# Nanobody design against a Kitasatospora anti-sigma factor antagonist

The target was an anti-sigma factor antagonist from an unclassified Kitasatospora.

Target sequence: MTGRASTGGLLAVSCSEERDGVVVCTVNGALDVQTAETLQGALRPRLAATPPPEVLAVDLRGVGFCDSTGLNALLLLRSEAERAGTSLRLAGVRPRVWRVLDTTETATMFAVHARAADIRPARTRSGAG

Starting nanobody, numbered sequentially along its chain: QVQLVESGGGLVQAGGSLRLSCAASGSISGIISIGWYRQAPGKQRELVATIFYDDYIVYADSVKGRFTISRDNAKNTVYLQMNSLKPEDTAVYYCRHNLLRGGRLKQYWGQGTQVTVSS

Folding the sequences together gives this model.
Amino acid sequence: MTGRASTGGLLAVSCSEERDGVVVCTVNGALDVQTAETLQGALRPRLAATPPPEVLAVDLRGVGFCDSTGLNALLLLRSEAERAGTSLRLAGVRPRVWRVLDTTETATMFAVHARAADIRPARTRSGAG
Amino acid sequence: QVQLVESGGGLVQAGGSLRLSCAASGSISGIISIGWYRQAPGKQRELVATIFYDDYIVYADSVKGRFTISRDNAKNTVYLQMNSLKPEDTAVYYCRHNLLRGGRLKQYWGQGTQVTVSS
Repeated sequence: MTGRASTGGLLAVSCSEERDGVVVCTVNGALDVQTAETLQGALRPRLAATPPPEVLAVDLRGVGFCDSTGLNALLLLRSEAERAGTSLRLAGVRPRVWRVLDTTETATMFAVHARAADIRPARTRSGAG
Repeated sequence: QVQLVESGGGLVQAGGSLRLSCAASGSISGIISIGWYRQAPGKQRELVATIFYDDYIVYADSVKGRFTISRDNAKNTVYLQMNSLKPEDTAVYYCRHNLLRGGRLKQYWGQGTQVTVSS
């Protein structure tokens, strides 16, 4: 079941239409053993698109908690995105999630942006700052 | 460019204290976390203490109650006060900064300072 803010209410995921090769999926709730499959179910269809987006941005502004199971779900999705040719990126990481990324030494495995709005598709960059 | 220089290491008897310093120079913006790590001979590097930009602090269980991390933003310096030192605290101690630069996480490490605790 893809992310809804309905029964259970543990995790809600809302993904934008693709624009300029970027899809933004906004996540609200906790990332843990009870929600990992909901996250994966919401994001995988975007990775399976034909053609897949250049960038799948996961906006974590609404995520105040992440445990090792939640982190593993993000890492697996990153790997799946890579196989699809999609750059999975994180945005809006909050302090408690930063603690997990930092203490597990996985923070550098992700492209992490302050805001989803800062994310640009690679095809429009030429080295201008 | 960011350069990190650790100091304050040395030889101390068990039960003693040392204060490590990590001075950061260069463009220091976008701090996410500042941490101390250590590596003993033949062992993997391990976290000792981390202070986050919102002042939340994490300690390894093995050092809780004995070590205190703190920072002085005016001097761009982070400290590790190490009390009640034990021989198993013997290691090279490294300072690490995680900075969010240009929308990307960048990680910087110091060269390390040796702490030796004799029984």

Every structure and effect described here was computed, and none was measured.

## The CDR2 loop and its neighbours

Trial 1 changed the binder's phenylalanine 52 to tyrosine and asparagine 98 to leucine. Phe52, in CDR2, lay against target Arg99 and Asp102, while Asn98, in CDR3, hydrogen-bonded to that aspartate. The modelled interaction became much weaker. No reliable placement emerged, though leucine may have been a poor neighbour for a carboxylate.

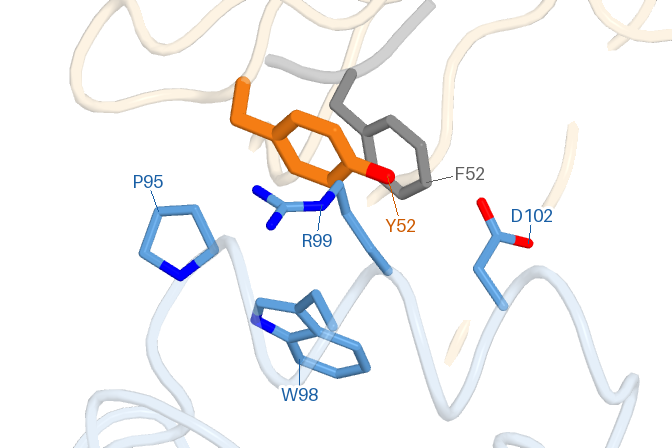
Phenylalanine 52 to tyrosine near target Arg99 and Asp102, with the old side chain gray, the new one orange and target residues blue. Here and below, any dashes link polar atoms that lie close in one sampled model; only those that persist from model to model count as bonds in the text.

Trial 2 returned to the starting design, changing phenylalanine 52 to lysine and arginine 104 to serine. The binder's Arg104, in CDR3, had rested on target Ala111. The pair was predicted to diminish binding greatly. The complex was uncertain, but lysine might have been repelled by target Arg99.

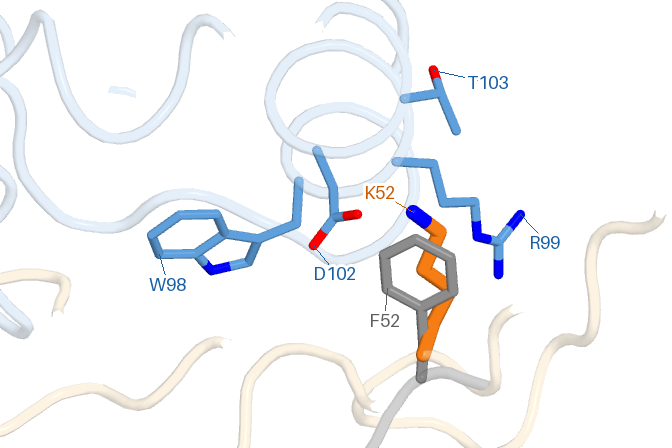
Phenylalanine 52 to lysine, overlaid on the earlier pose, near target Arg99 and Asp102.

Trial 3 changed phenylalanine 52 to tyrosine and tyrosine 56 to phenylalanine, two CDR2 residues touching target Arg99. The result was expected to be a far weaker binder. Without a trustworthy structure, this sensitivity to moving a hydroxyl remained unexplained.

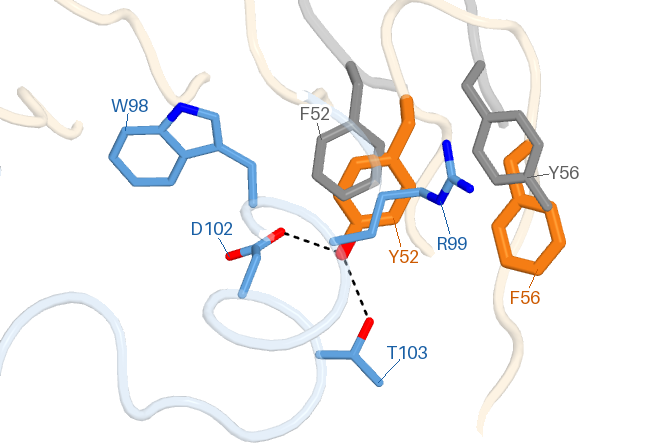
Phenylalanine 52 to tyrosine and tyrosine 56 to phenylalanine near target Arg99 and Asp102.

Trial 4 combined phenylalanine 52 to tyrosine, tyrosine 53 to isoleucine and glycine 103 to asparagine. The binder's Tyr53 had leaned on target Trp98, and Gly103, in CDR3, had grazed target Val112 and His113. The combination was computed to be highly unfavorable, leaving no dependable contacts to interpret.

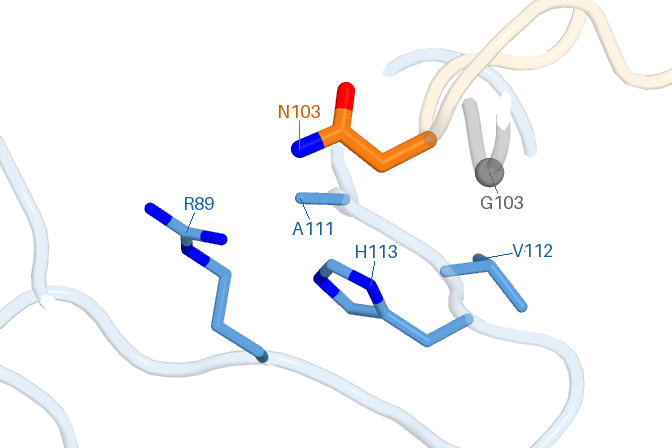
Glycine 103 to asparagine near target Val112 and His113.

In trial 5, the changes were tyrosine 53 to tryptophan and asparagine 98 to glycine, at the binder's contacts with target Trp98 and Asp102. They were expected to hurt considerably. The binder's position was unresolved; the larger ring or a looser CDR3 could have been responsible.

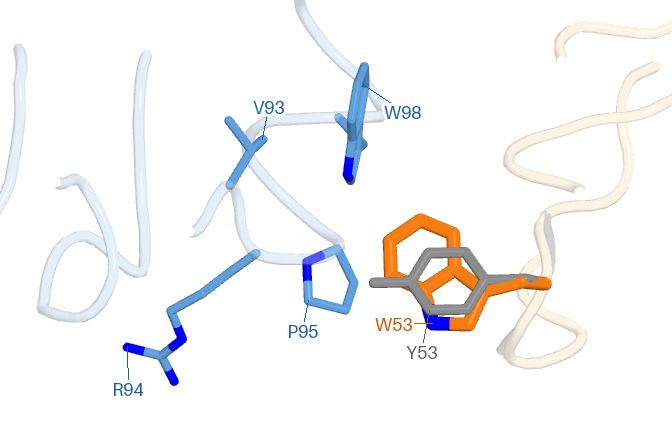
Tyrosine 53 to tryptophan, overlaid on the earlier pose, near target Pro95 and Trp98.

Trial 6 joined phenylalanine 52 to tyrosine and tyrosine 53 to isoleucine with leucine 105 to valine. Leu105, in CDR3, had touched target Trp98, Ala107 and Thr108. The modelled interaction weakened sharply. Val105 kept those partners and Tyr52 added a hydrogen bond to target Asp102, but Ile53 made no lasting contact, a loss that perhaps outweighed the new bond.

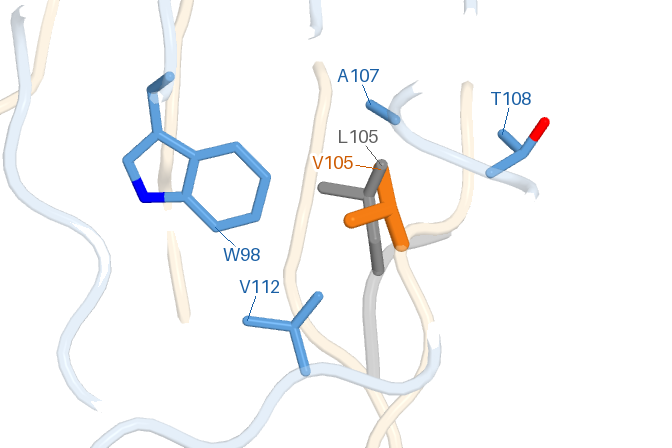
Leucine 105 to valine near target Trp98, Ala107 and Thr108.

Trial 7 changed tyrosine 53 to histidine, valine 58 to tryptophan and glycine 103 to leucine. Tyr53 had covered target Trp98, Val58 in CDR2 had brushed target Thr103, and Gly103 had skimmed target Val112 and His113. A large drop in binding was predicted, with no convincing arrangement. The enlarged side chains may have lacked room.

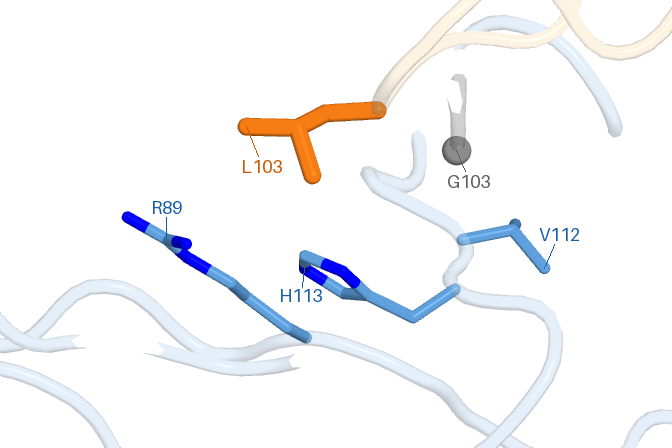
Glycine 103 to leucine near target Val112 and His113.

Trial 8 paired isoleucine 32 to phenylalanine, in CDR1, with tyrosine 56 to arginine. The original residues met target Trp98 and Arg99, respectively. The variant was expected to be a much weaker binder. Its geometry was doubtful, although crowding at the tryptophan or repulsion between arginines was plausible.

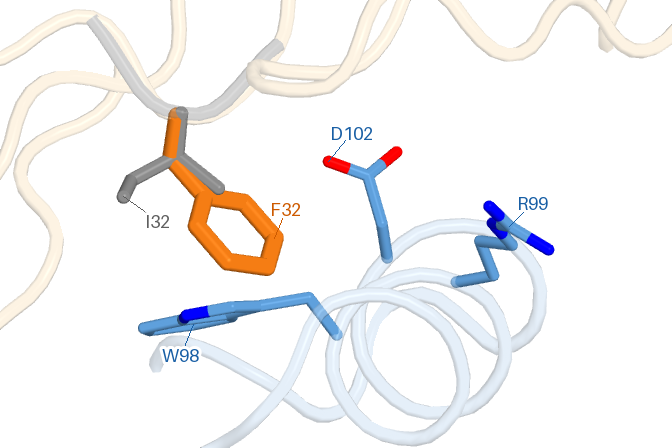
Isoleucine 32 to phenylalanine, overlaid on the earlier pose, near target Trp98.

## Polar contacts around the target's Asp102

Trial 9 changed three CDR3 residues: arginine 96 to lysine, leucine 100 to isoleucine and glycine 103 to asparagine. The binder's Arg96 had formed a salt bridge with target Asp102, while Leu100 and Gly103 lay by target Val112. These changes were computed to be very unfavorable, and no clear complex resulted. Lysine kept the charge but perhaps lacked arginine's reach.

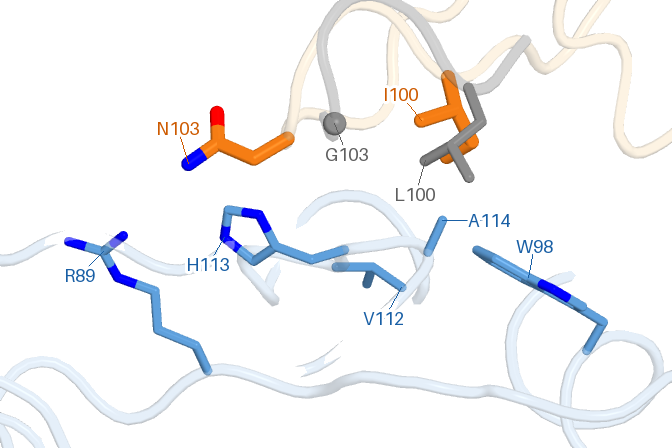
Glycine 103 to asparagine and leucine 100 to isoleucine, overlaid on the earlier pose, near target Val112 and His113.

Trial 10 introduced serine 33 to alanine, aspartate 54 to glutamate and asparagine 98 to aspartate. The binder's Ser33, in CDR1, and Asn98 had hydrogen-bonded to target Asp102; its Asp54 had touched target Pro95 and formed a salt bridge with target Arg99. Predicted binding diminished steeply. No placement was credible, but the binder's Asp98 may have repelled target Asp102.

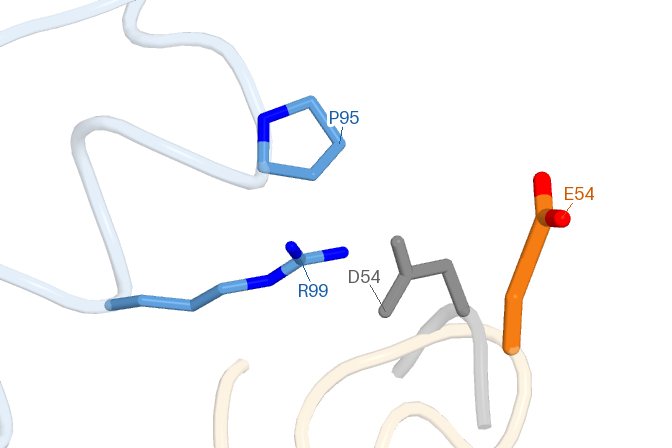
Aspartate 54 to glutamate, overlaid on the earlier pose, near target Pro95 and Arg99.

Trial 11 changed phenylalanine 52 to glutamine, aspartate 54 to methionine and asparagine 98 to arginine, all facing the target helix bearing Pro95, Arg99 and Asp102. This was expected to hurt badly. The structure was indeterminate, though removing both a ring and an acid beside target Arg99 could have contributed.

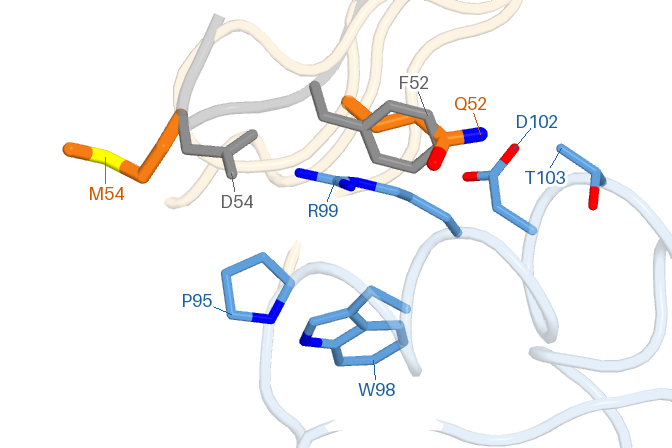
Phenylalanine 52 to glutamine and aspartate 54 to methionine, overlaid on the earlier pose, near target Pro95, Arg99 and Asp102.

## CDR3 and the adjoining contacts

Trial 12 changed glycine 103 to asparagine and leucine 105 to valine. Gly103 had only skirted target Val112 and His113, whereas Leu105 sat on target Trp98, Ala107 and Thr108. The modelled interaction became much stronger, and this variant was carried forward as the best design so far. Asn103 lay against target His113 and made a backbone-to-backbone hydrogen bond with target Val112, while Val105 retained leucine's partners. The pair may have seated CDR3 more closely. Each change had appeared in poorer combinations, so neither could be credited alone.

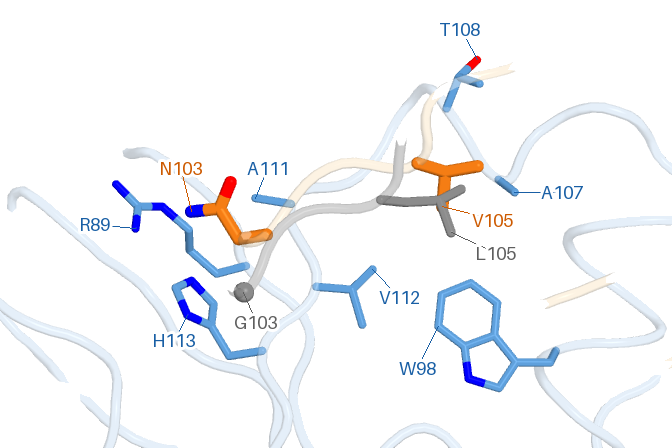
Leucine 105 to valine and glycine 103 to asparagine near target Trp98, Ala107, Val112 and His113.

Trial 13 added aspartate 54 to leucine and glycine 102 to alanine. The binder's Asp54 still paired with target Arg99, and its Gly102 lightly touched target Val112. The additions were predicted to diminish binding severely. No firm structure emerged; lost polarity or a constrained CDR3 turn might have been the cause.

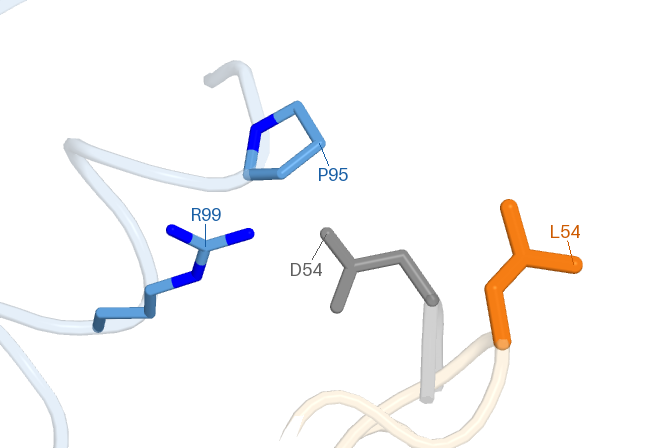
Aspartate 54 to leucine, overlaid on the earlier pose, near target Pro95 and Arg99.

Trial 14 changed isoleucine 32 to valine, tyrosine 53 to leucine and leucine 100 to tryptophan. In the best design so far, all three touched target Trp98, and Tyr53 also met target Pro95. The modelled interaction grew far weaker. Val32 and Trp100 kept contact with target Trp98, Trp100 also reached target Val112, and Asn103 gained a hydrogen bond to target His113. Leu53, however, came away from the target, which may have cost more.

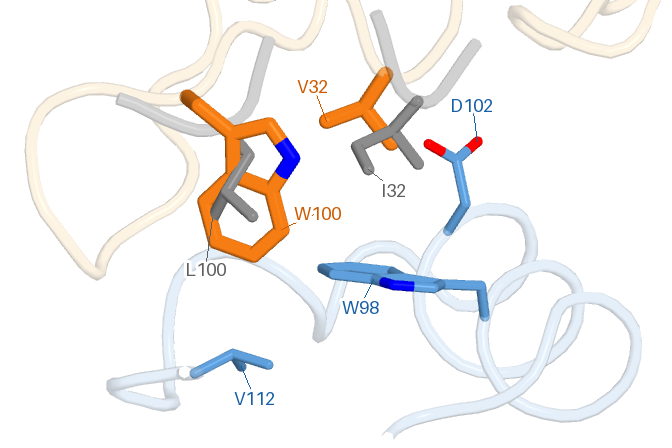
Leucine 100 to tryptophan and isoleucine 32 to valine near target Trp98 and Val112.

Trial 15 combined phenylalanine 52 to leucine, asparagine 103 to aspartate and arginine 104 to lysine. These binder residues had engaged target Arg99 and Asp102, Val112 and His113, and Phe110 and Ala111, respectively. The variant was expected to be a weaker binder. Asp103 kept the backbone bond and gained a salt bridge to target Arg89, but Lys104 disengaged, Leu52 lost target Asp102 and Leu100 left target Trp98. The new charge pair apparently did not repay the lost packing.

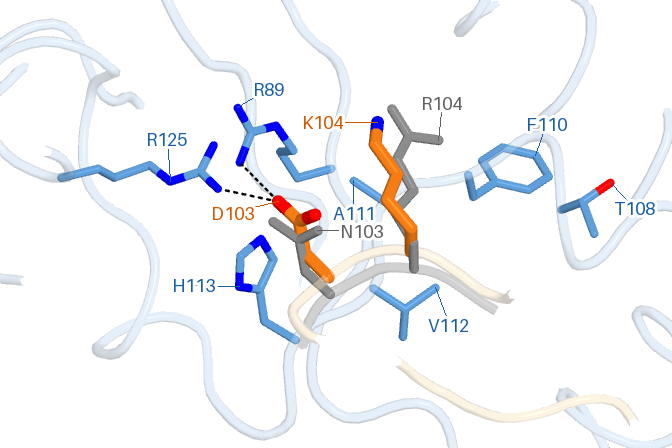
Asparagine 103 to aspartate and arginine 104 to lysine near target Arg89, Phe110, Ala111 and His113.

## CDR2 along the target helix

Trial 16 changed serine 33 to alanine, phenylalanine 52 to tyrosine and tyrosine 53 to isoleucine. Ser33 and Phe52 had shared target Asp102, and Tyr53 had spanned target Pro95 and Trp98. Predicted binding was essentially unchanged, and the changes were not retained. Ala33 merely touched the aspartate while Tyr52 hydrogen-bonded to it, and Ile53 reached only the proline. Gains and losses seemed to cancel.

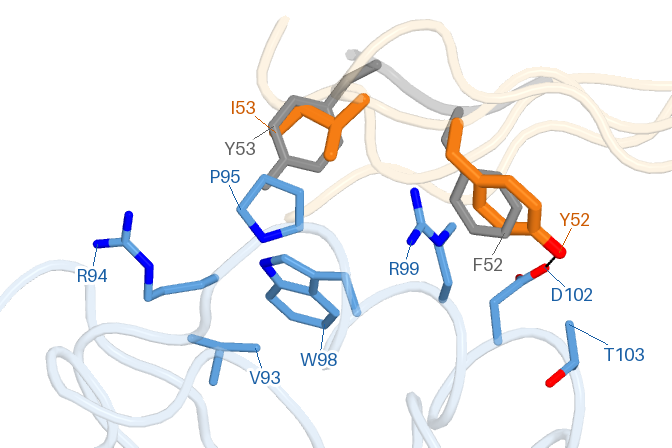
Phenylalanine 52 to tyrosine and tyrosine 53 to isoleucine near target Pro95, Trp98 and Asp102.

Trial 17 changed aspartate 54 to valine and leucine 100 to phenylalanine, replacing a partner of target Pro95 and Arg99 and one of target Trp98. The pair was computed to be strongly unfavorable. The complex could not be placed with confidence, but a hydrophobic residue at binder position 54 again accompanied a decline.

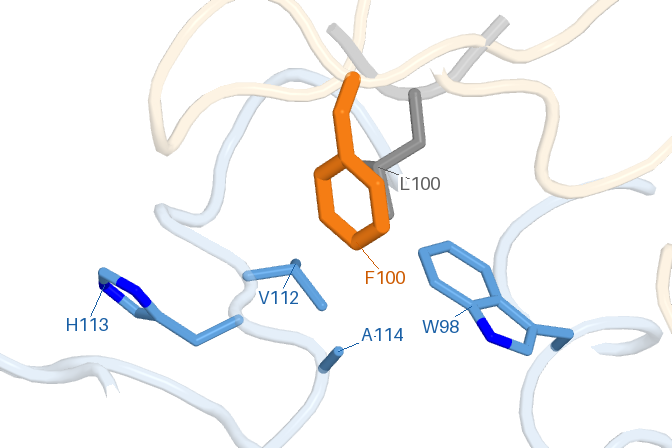
Leucine 100 to phenylalanine near target Trp98 and Val112.

Trial 18 changed phenylalanine 52 to tyrosine, tyrosine 53 to isoleucine and aspartate 54 to glutamate. Together, the old residues had covered target Pro95, Trp98, Arg99 and Asp102. The changes were predicted to boost binding and were kept. Tyr52 added contact with target Trp98 and a hydrogen bond to target Asp102, while Ile53 held both target Pro95 and Trp98. Glu54 stayed on the proline without a salt bridge, and Tyr56 now touched target Pro95 and Arg96 and hydrogen-bonded to target Arg99. This broader fit probably outweighed the loss of the Ser33 and Asn98 hydrogen bonds and of Leu100's contact with target Trp98.

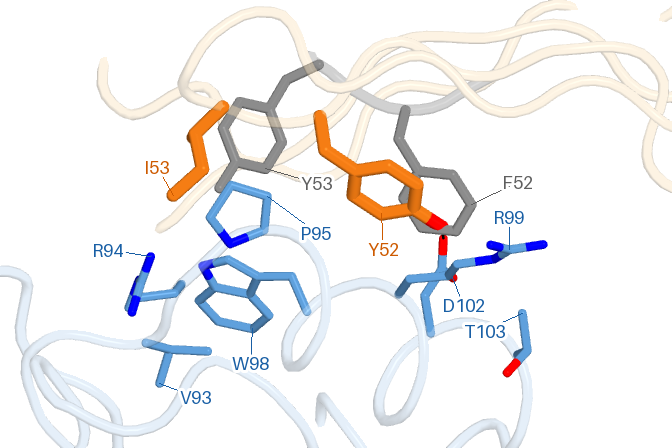
Phenylalanine 52 to tyrosine and tyrosine 53 to isoleucine near target Pro95, Trp98, Arg99 and Asp102.

## The complete interface

The best design overall came from trial 18 and carried Tyr52, Ile53, Glu54, Asn103 and Val105. Its interface was modelled confidently, and it was expected to be a much stronger binder than the starting nanobody.

Final sequence: QVQLVESGGGLVQAGGSLRLSCAASGSISGIISIGWYRQAPGKQRELVATIYIEDYIVYADSVKGRFTISRDNAKNTVYLQMNSLKPEDTAVYYCRHNLLRGNRVKQYWGQGTQVTVSS

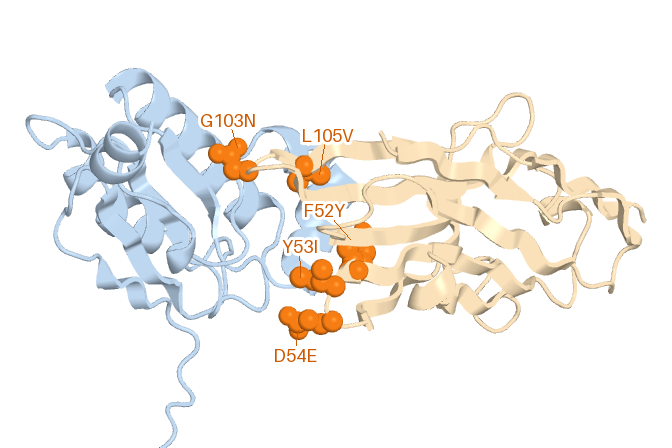
The final complex, with the target pale blue, the binder pale orange and the changed side chains as orange spheres.

The predictions favored surrounding target Trp98 with hydrophobic side chains, supplied by the binder's Ile32, Tyr52, Ile53 and Val105. The neighbouring charges suited residues able both to pack and to hydrogen-bond: binder Tyr52 at target Asp102 and Tyr56 at target Arg99, with binder Arg96 providing a salt bridge to Asp102. Along the target loop from Phe110 to His113, they favored binder Leu100 for packing, and Asn103 and Arg104 for hydrogen bonds to the backbone.

Because changes always came in groups, the cautions were tentative. The predictions argued against non-aromatic residues at binder position 52, hydrophobic ones in place of the acid at 54, bulky rings at 32, 58 or 100, and replacing the binder's Tyr56, Arg96, Asn98 or Arg104. Above all, they favored combinations that kept both CDR2 and CDR3 seated, since an extra polar bond did not rescue variants that lost packing elsewhere.